User: A lysine followed directly by two acidic residues stands out at this site on the target, a DUF4878 domain-containing protein from Gammaproteobacteria.

The target sequence is MKKIGFILLCVILTACSGKPSERLIKQLVSDAILSDGGAETYRITAFEKTNGLAKNEQTYIADVRYELTFKQSFEALSEQMIDTPSDSPFETIGSGFKLMTMRMQYGDFKAGDSITKEDRVQLIKTEQGWRLDDYQ

The starting nanobody is EVQLVESGGGLVQPGGSLRLSCAASGRTRSIYSMGWFRQAPGQEREFVALIRLSDGSTDYSDSAKGRFTISRDNAKNTVYLQMNSLKPEDTGVYFCAAELRYKLPYDYWGQGTQVTVSS

Modelled complex:
Amino acid sequence: MKKIGFILLCVILTACSGKPSERLIKQLVSDAILSDGGAETYRITAFEKTNGLAKNEQTYIADVRYELTFKQSFEALSEQMIDTPSDSPFETIGSGFKLMTMRMQYGDFKAGDSITKEDRVQLIKTEQGWRLDDYQ
Amino acid sequence: EVQLVESGGGLVQPGGSLRLSCAASGRTRSIYSMGWFRQAPGQEREFVALIRLSDGSTDYSDSAKGRFTISRDNAKNTVYLQMNSLKPEDTGVYFCAAELRYKLPYDYWGQGTQVTVSS
């Protein structure tokens, strides 16, 4: 209780105002980025909430800025990500175009190179706390 | 899931113009950016333009700069590619693609629309 209460005290103080803390927003966004293969591609090396708006008691909108730092070069990533199904042009298009668009969007990046993302994210309040609104 | 439907392709003379449209449906709130790519026969698909939906910022390939303009209508979840001063080398299938928030780039693609610039 008291060890959990130390972390929950920070969350409780924010929950009393009816908005998610910056720490919670960073955690939710970071978890989303690093799931589904993201953690093989990059790490998050900076995160900032630059603005926020409580739209109502159940909806919060946050402007965020964060840095993604590549863990691997484009060459290394392309060797690792090429896993060639030949049964559908759409499957081939998906994996091949991901690699091609990464190169075109970010260049021939190397490990340690960074990109900056700016985004406006929406959070919804559920029975289990604040969550990213990614299912609409 | 996100679905993307392109339209507006066709046959045009050199120097002409076309406006492509890409309508997004489904979980469109998860879209971070939308872009256009093209593929000529026997060639690799290449980037043309993108627009970020959070702030409207854009990027263009060198071949598109000055001739093509990407824009959006957020009310309709639609992006447009205005193509002016078309050349025979612009001929190809134009694909719309969407990058979802927090995912590797461009997970969703349309079926493509043919643009033919007669020489």

How do they meet?

Reply: All structures and binding effects here are computed, not measured. Numbering runs sequentially along each chain, without an antibody scheme. The binder's CDR1 and CDR3 loops meet the target strand bearing Lys117, Glu118 and Asp119, while CDR3 and the framework cover nearby helices.

User: Does the binder mutation R101I favour binding or disfavour it?

Reply: It is predicted to disfavour it. In CDR3, Arg101 forms a salt bridge with target Asp119 and a hydrogen bond to the target's Arg120 backbone. Isoleucine's side chain can make neither, which may explain why the variant has no reliable pose.

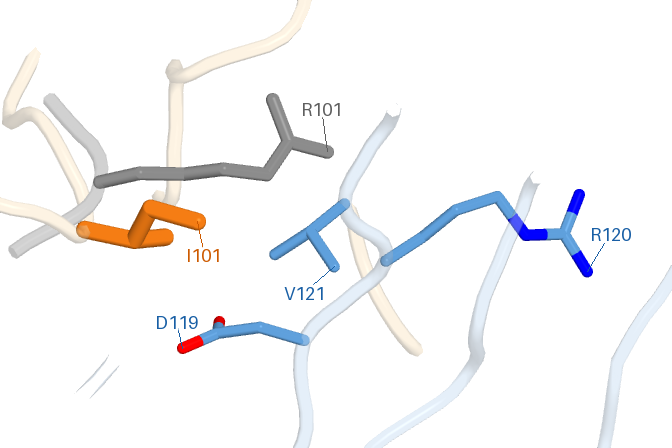
R101I near target Asp119, Arg120 and Val121, with the old side chain gray, the new one orange and target residues blue. The close-ups each come from a single predicted structure, whose polar contacts are dashed; the text follows the consensus of the predictions, so the two can differ.

User: What is the outcome of Y102V for complex formation?

Reply: Formation is predicted to be disfavoured. Tyr102 in CDR3 rests against a hydrophobic patch of target Val29, Ala32, Ile33, Val121 and Leu132. Valine is probably too short to span it, and no convincing pose emerges.

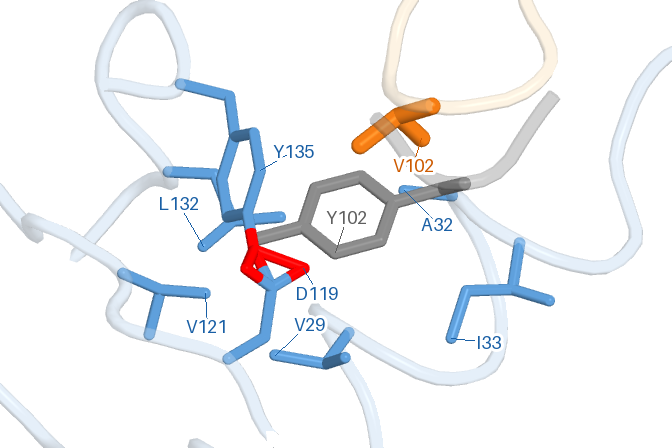
Y102V with target Val29, Ala32, Ile33, Val121 and Leu132.

User: Is complex formation favoured or disfavoured by S57K?

Reply: Favoured, by prediction, making this the current lead. Neither serine nor lysine at this CDR2 position keeps contact with the target, but binder Arg52 gains a salt bridge to target Glu118, so the benefit may be indirect.

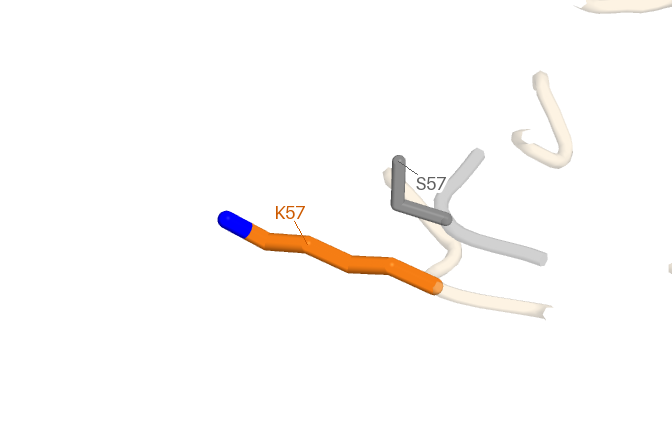
S57K, with no target residue close enough to draw.

User: Is Y32R a gain, a loss or neutral for binding?

Reply: A large predicted loss. Tyr32 in CDR1 lies against target Lys117 and Asp119 and hydrogen-bonds to the Glu118 backbone between them. The arginine variant cannot be placed reliably, perhaps because a flexible, charged chain replaces that ring poorly.

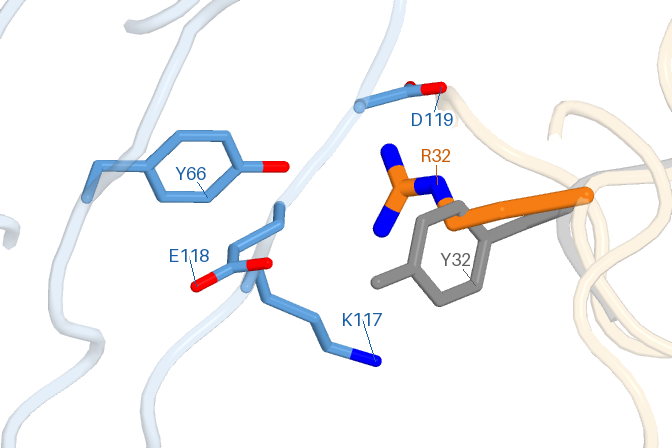
Y32R laid onto the earlier pose, with target Tyr66, Lys117, Glu118 and Asp119.

User: Does M34V favour binding or disfavour it?

Reply: It favours predicted binding, so S57K+M34V becomes the current lead. Neither side chain at this CDR1 position steadily touches the target. Binder Ser30 and Arg101 newly meet target Tyr135, possibly through a small loop adjustment.

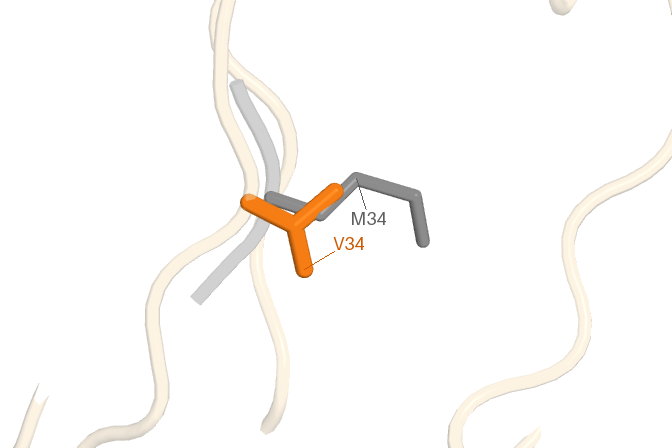
M34V, with no target residue near enough to show.

User: Predict the effect of E99N on complex formation.

Reply: Formation is expected to be strongly disfavoured. Glu99 in CDR3 pairs with target Lys117 and hydrogen-bonds to target Gln105. Shorter, uncharged asparagine gives no dependable pose, plausibly for lack of that salt bridge.

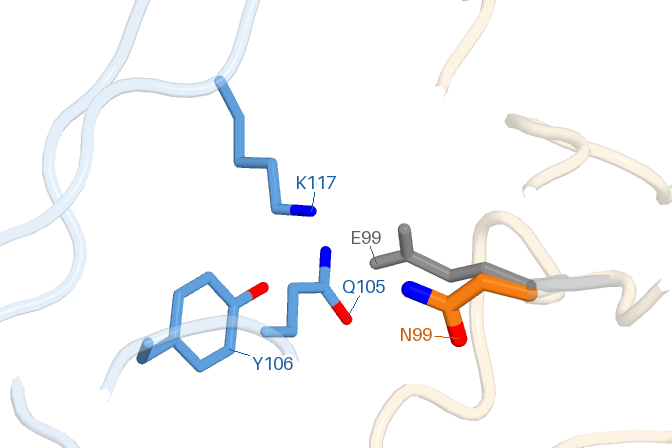
E99N laid onto the earlier pose, with target Gln105, Tyr106 and Lys117.

User: Is the complex favoured or disfavoured by R52L?

Reply: Strongly disfavoured, as modelled. This CDR2 position loses its salt bridge to target Glu118, and the binder sits differently, with leucine against target Thr101, Met104 and Gln105. That packing apparently cannot replace the charge pair.

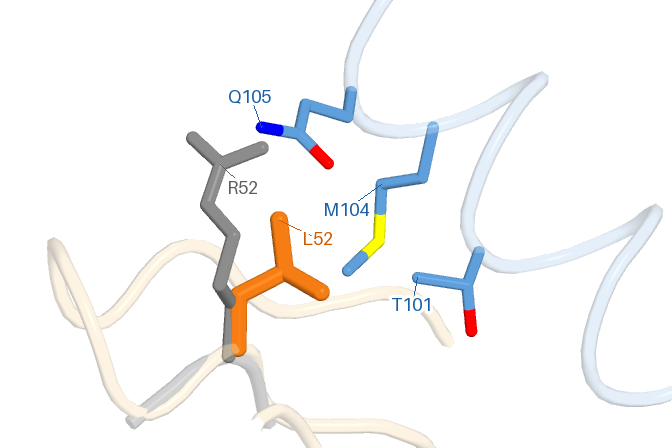
R52L with target Thr101, Met104 and Gln105, the old binder laid onto the new pose.

User: Label R101V as gain, loss or neutral for binding.

Reply: A large computed loss. Binder Arg101 now touches target Tyr135 besides pairing with target Asp119, whereas valine leaves the pose uncertain. As with isoleucine, the missing charge and reach are likely causes.

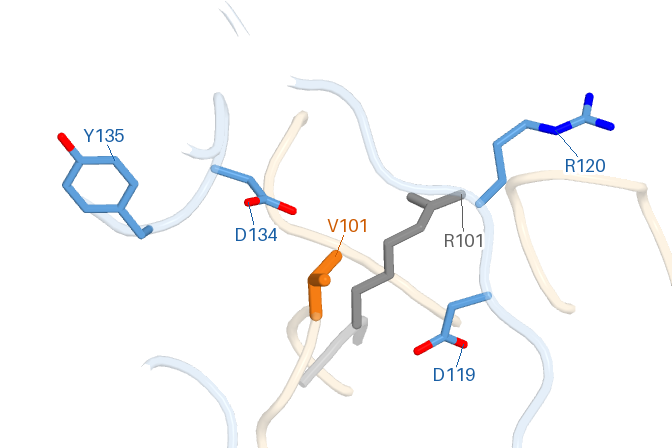
R101V with target Asp119, Arg120, Asp134 and Tyr135.

User: Does Y32F favour binding or disfavour it?

Reply: It is predicted to disfavour it strongly. Phenylalanine still lies against target Lys117 and Asp119, but the hydrogen bond to the target's Glu118 backbone disappears, as do CDR1 contacts with target Asp134 and Tyr135. Only the hydroxyl is removed, suggesting that it anchors the loop.

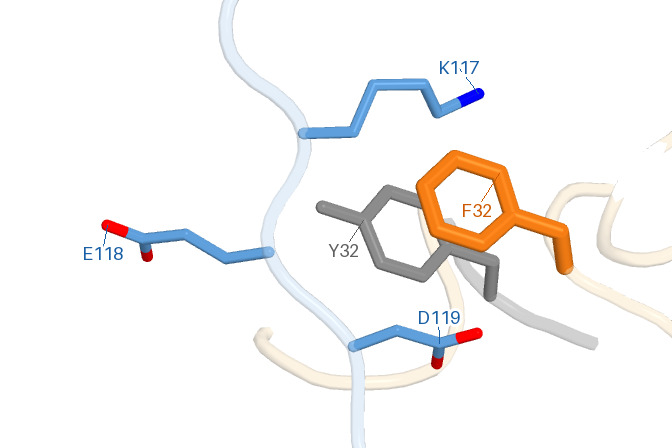
Y32F with target Lys117, Glu118 and Asp119.

User: What does Y102V do to complex formation in the current lead?

Reply: Formation is predicted to be strongly disfavoured. Binder Tyr102 covers the same hydrophobic patch as in the earlier trial, and valine again yields no trustworthy pose. S57K+M34V does not appear to compensate for the missing ring.

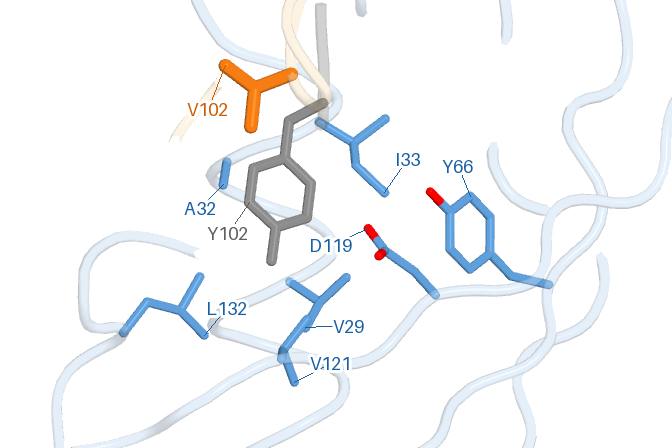
Y102V with target Val29, Ala32, Ile33, Tyr66, Val121 and Leu132.

User: Is complex formation favoured or disfavoured by R52I?

Reply: Strongly disfavoured, the prediction says. Isoleucine gives up the salt bridge to target Glu118 and finds no lasting partner. The pose shifts and contacts rearrange, with binder Arg27 now pairing with target Asp134. Both replacements thus point to the value of arginine's charge pair.

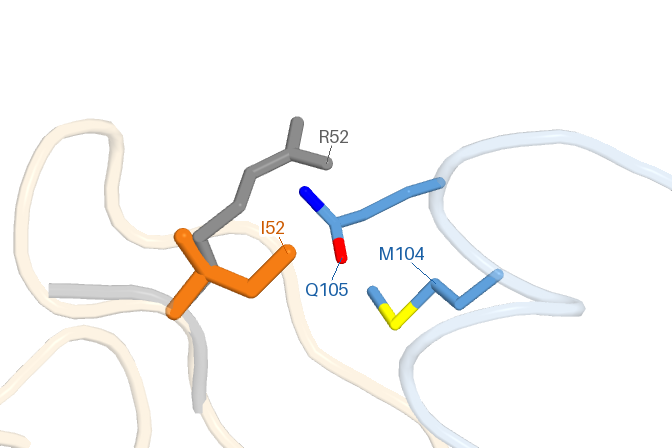
R52I with target Met104 and Gln105, the old binder laid onto the new pose.

User: Is Y32Q a gain, a loss or neutral?

Reply: A predicted loss. Tyrosine's packing and backbone hydrogen bond vanish, and glutamine only grazes target Lys98 and Lys117 in a different pose. Taken together, the substitutions here suggest that both ring and hydroxyl matter.

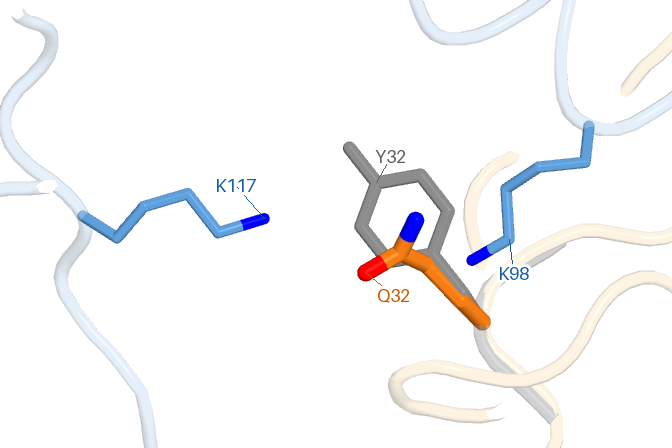
Y32Q with target Lys98 and Lys117, the old binder laid onto the new pose.

User: Does E99I favour binding or disfavour it?

Reply: It strongly disfavours modelled binding. Isoleucine cannot reproduce glutamate's bonds to target Lys117 and Gln105, and no clear pose results. Since polar asparagine also fares badly, the negative charge probably matters.

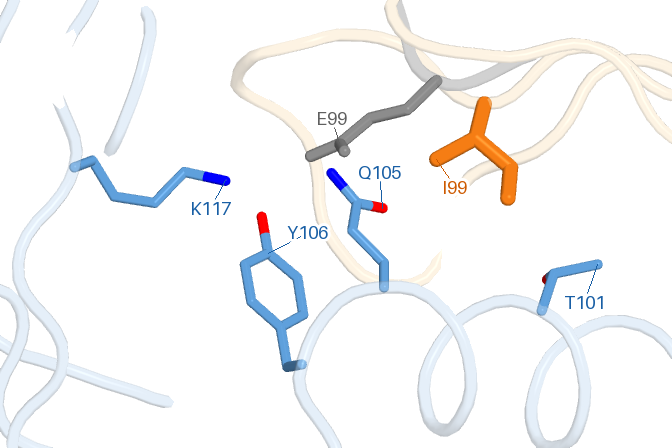
E99I with target Thr101, Gln105, Tyr106 and Lys117.

User: Predict how Y102W affects complex formation.

Reply: Formation is predicted to be strongly disfavoured. Tryptophan keeps tyrosine's hydrophobic partners and adds a hydrogen bond to target Asp134, while binder Arg45 reaches target Met100. CDR1 loses contacts with target Asp134 and Tyr135. The larger ring may fit awkwardly, but the contacts do not clearly explain so large a drop.

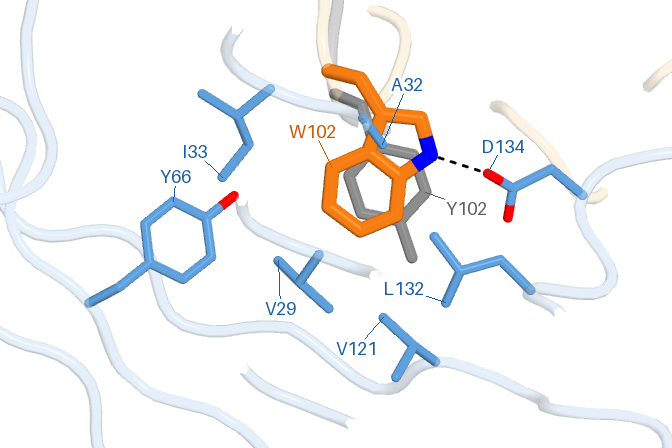
Y102W with target Val29, Ala32, Ile33, Val121, Leu132 and Asp134.

User: Is the complex favoured or disfavoured by R29I?

Reply: Neither; predicted formation is about the same, so the current lead stays. This CDR1 position moves from target Tyr135 to Asp134. Binder Arg101 and Tyr102 gain bonds to that aspartate while binder Arg27 loses its own, and other contacts with target Tyr135 go. The exchanges may cancel out.

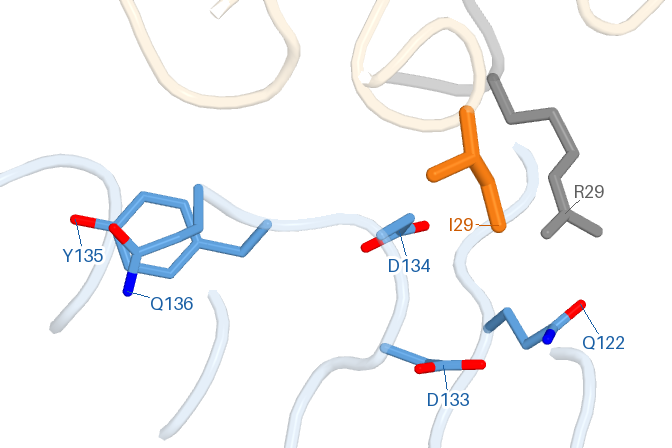
R29I with target Asp133, Asp134, Tyr135 and Gln136.

User: Label P105G as gain, loss or neutral.

Reply: A predicted gain, and it joins the current lead. Pro105 in CDR3 presses against target Lys98, Thr101 and Met102, which glycine merely brushes. Binder Arg27, Phe37 and Arg45 gain contacts with target Gln136, Thr101 and Phe97 respectively, while those with target Tyr135 go. A smaller, more flexible residue may let the framework settle against the helix.

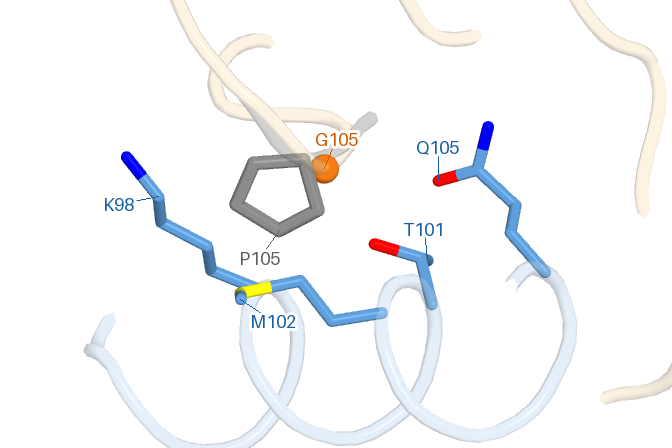
P105G with target Lys98, Thr101, Met102 and Gln105.

User: Which design is best overall?

Reply: S57K+M34V+P105G, which has a confidently modelled interface and is predicted to bind far better than the start.

Its sequence is EVQLVESGGGLVQPGGSLRLSCAASGRTRSIYSVGWFRQAPGQEREFVALIRLSDGKTDYSDSAKGRFTISRDNAKNTVYLQMNSLKPEDTGVYFCAAELRYKLGYDYWGQGTQVTVSS

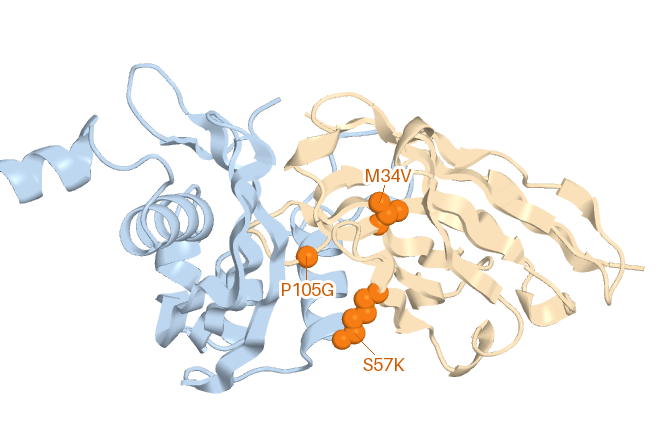
The whole final complex, target pale blue and binder pale orange, with the S57K+M34V+P105G positions as orange spheres.

User: What does this target want from a binder?

Reply: The predictions favour complementary charges along the target strand: binder Glu99 for target Lys117, binder Arg52 for target Glu118, and binder Arg101 for target Asp119. They also favour binder Tyr32, offering that strand a ring and a hydroxyl, and binder Tyr102 on the hydrophobic patch. Framework Phe37, Arg45, Phe47 and Trp109 cover the target helix from Phe97 to Met104, though no trial tests them.

The predictions argue against uncharged replacements in those salt bridges and against swapping either tyrosine, even for another aromatic. Binder position 29 tolerates isoleucine. The modelled gains come from binder Lys57, Val34 and Gly105, which touch the target little or not at all and may help other residues sit better.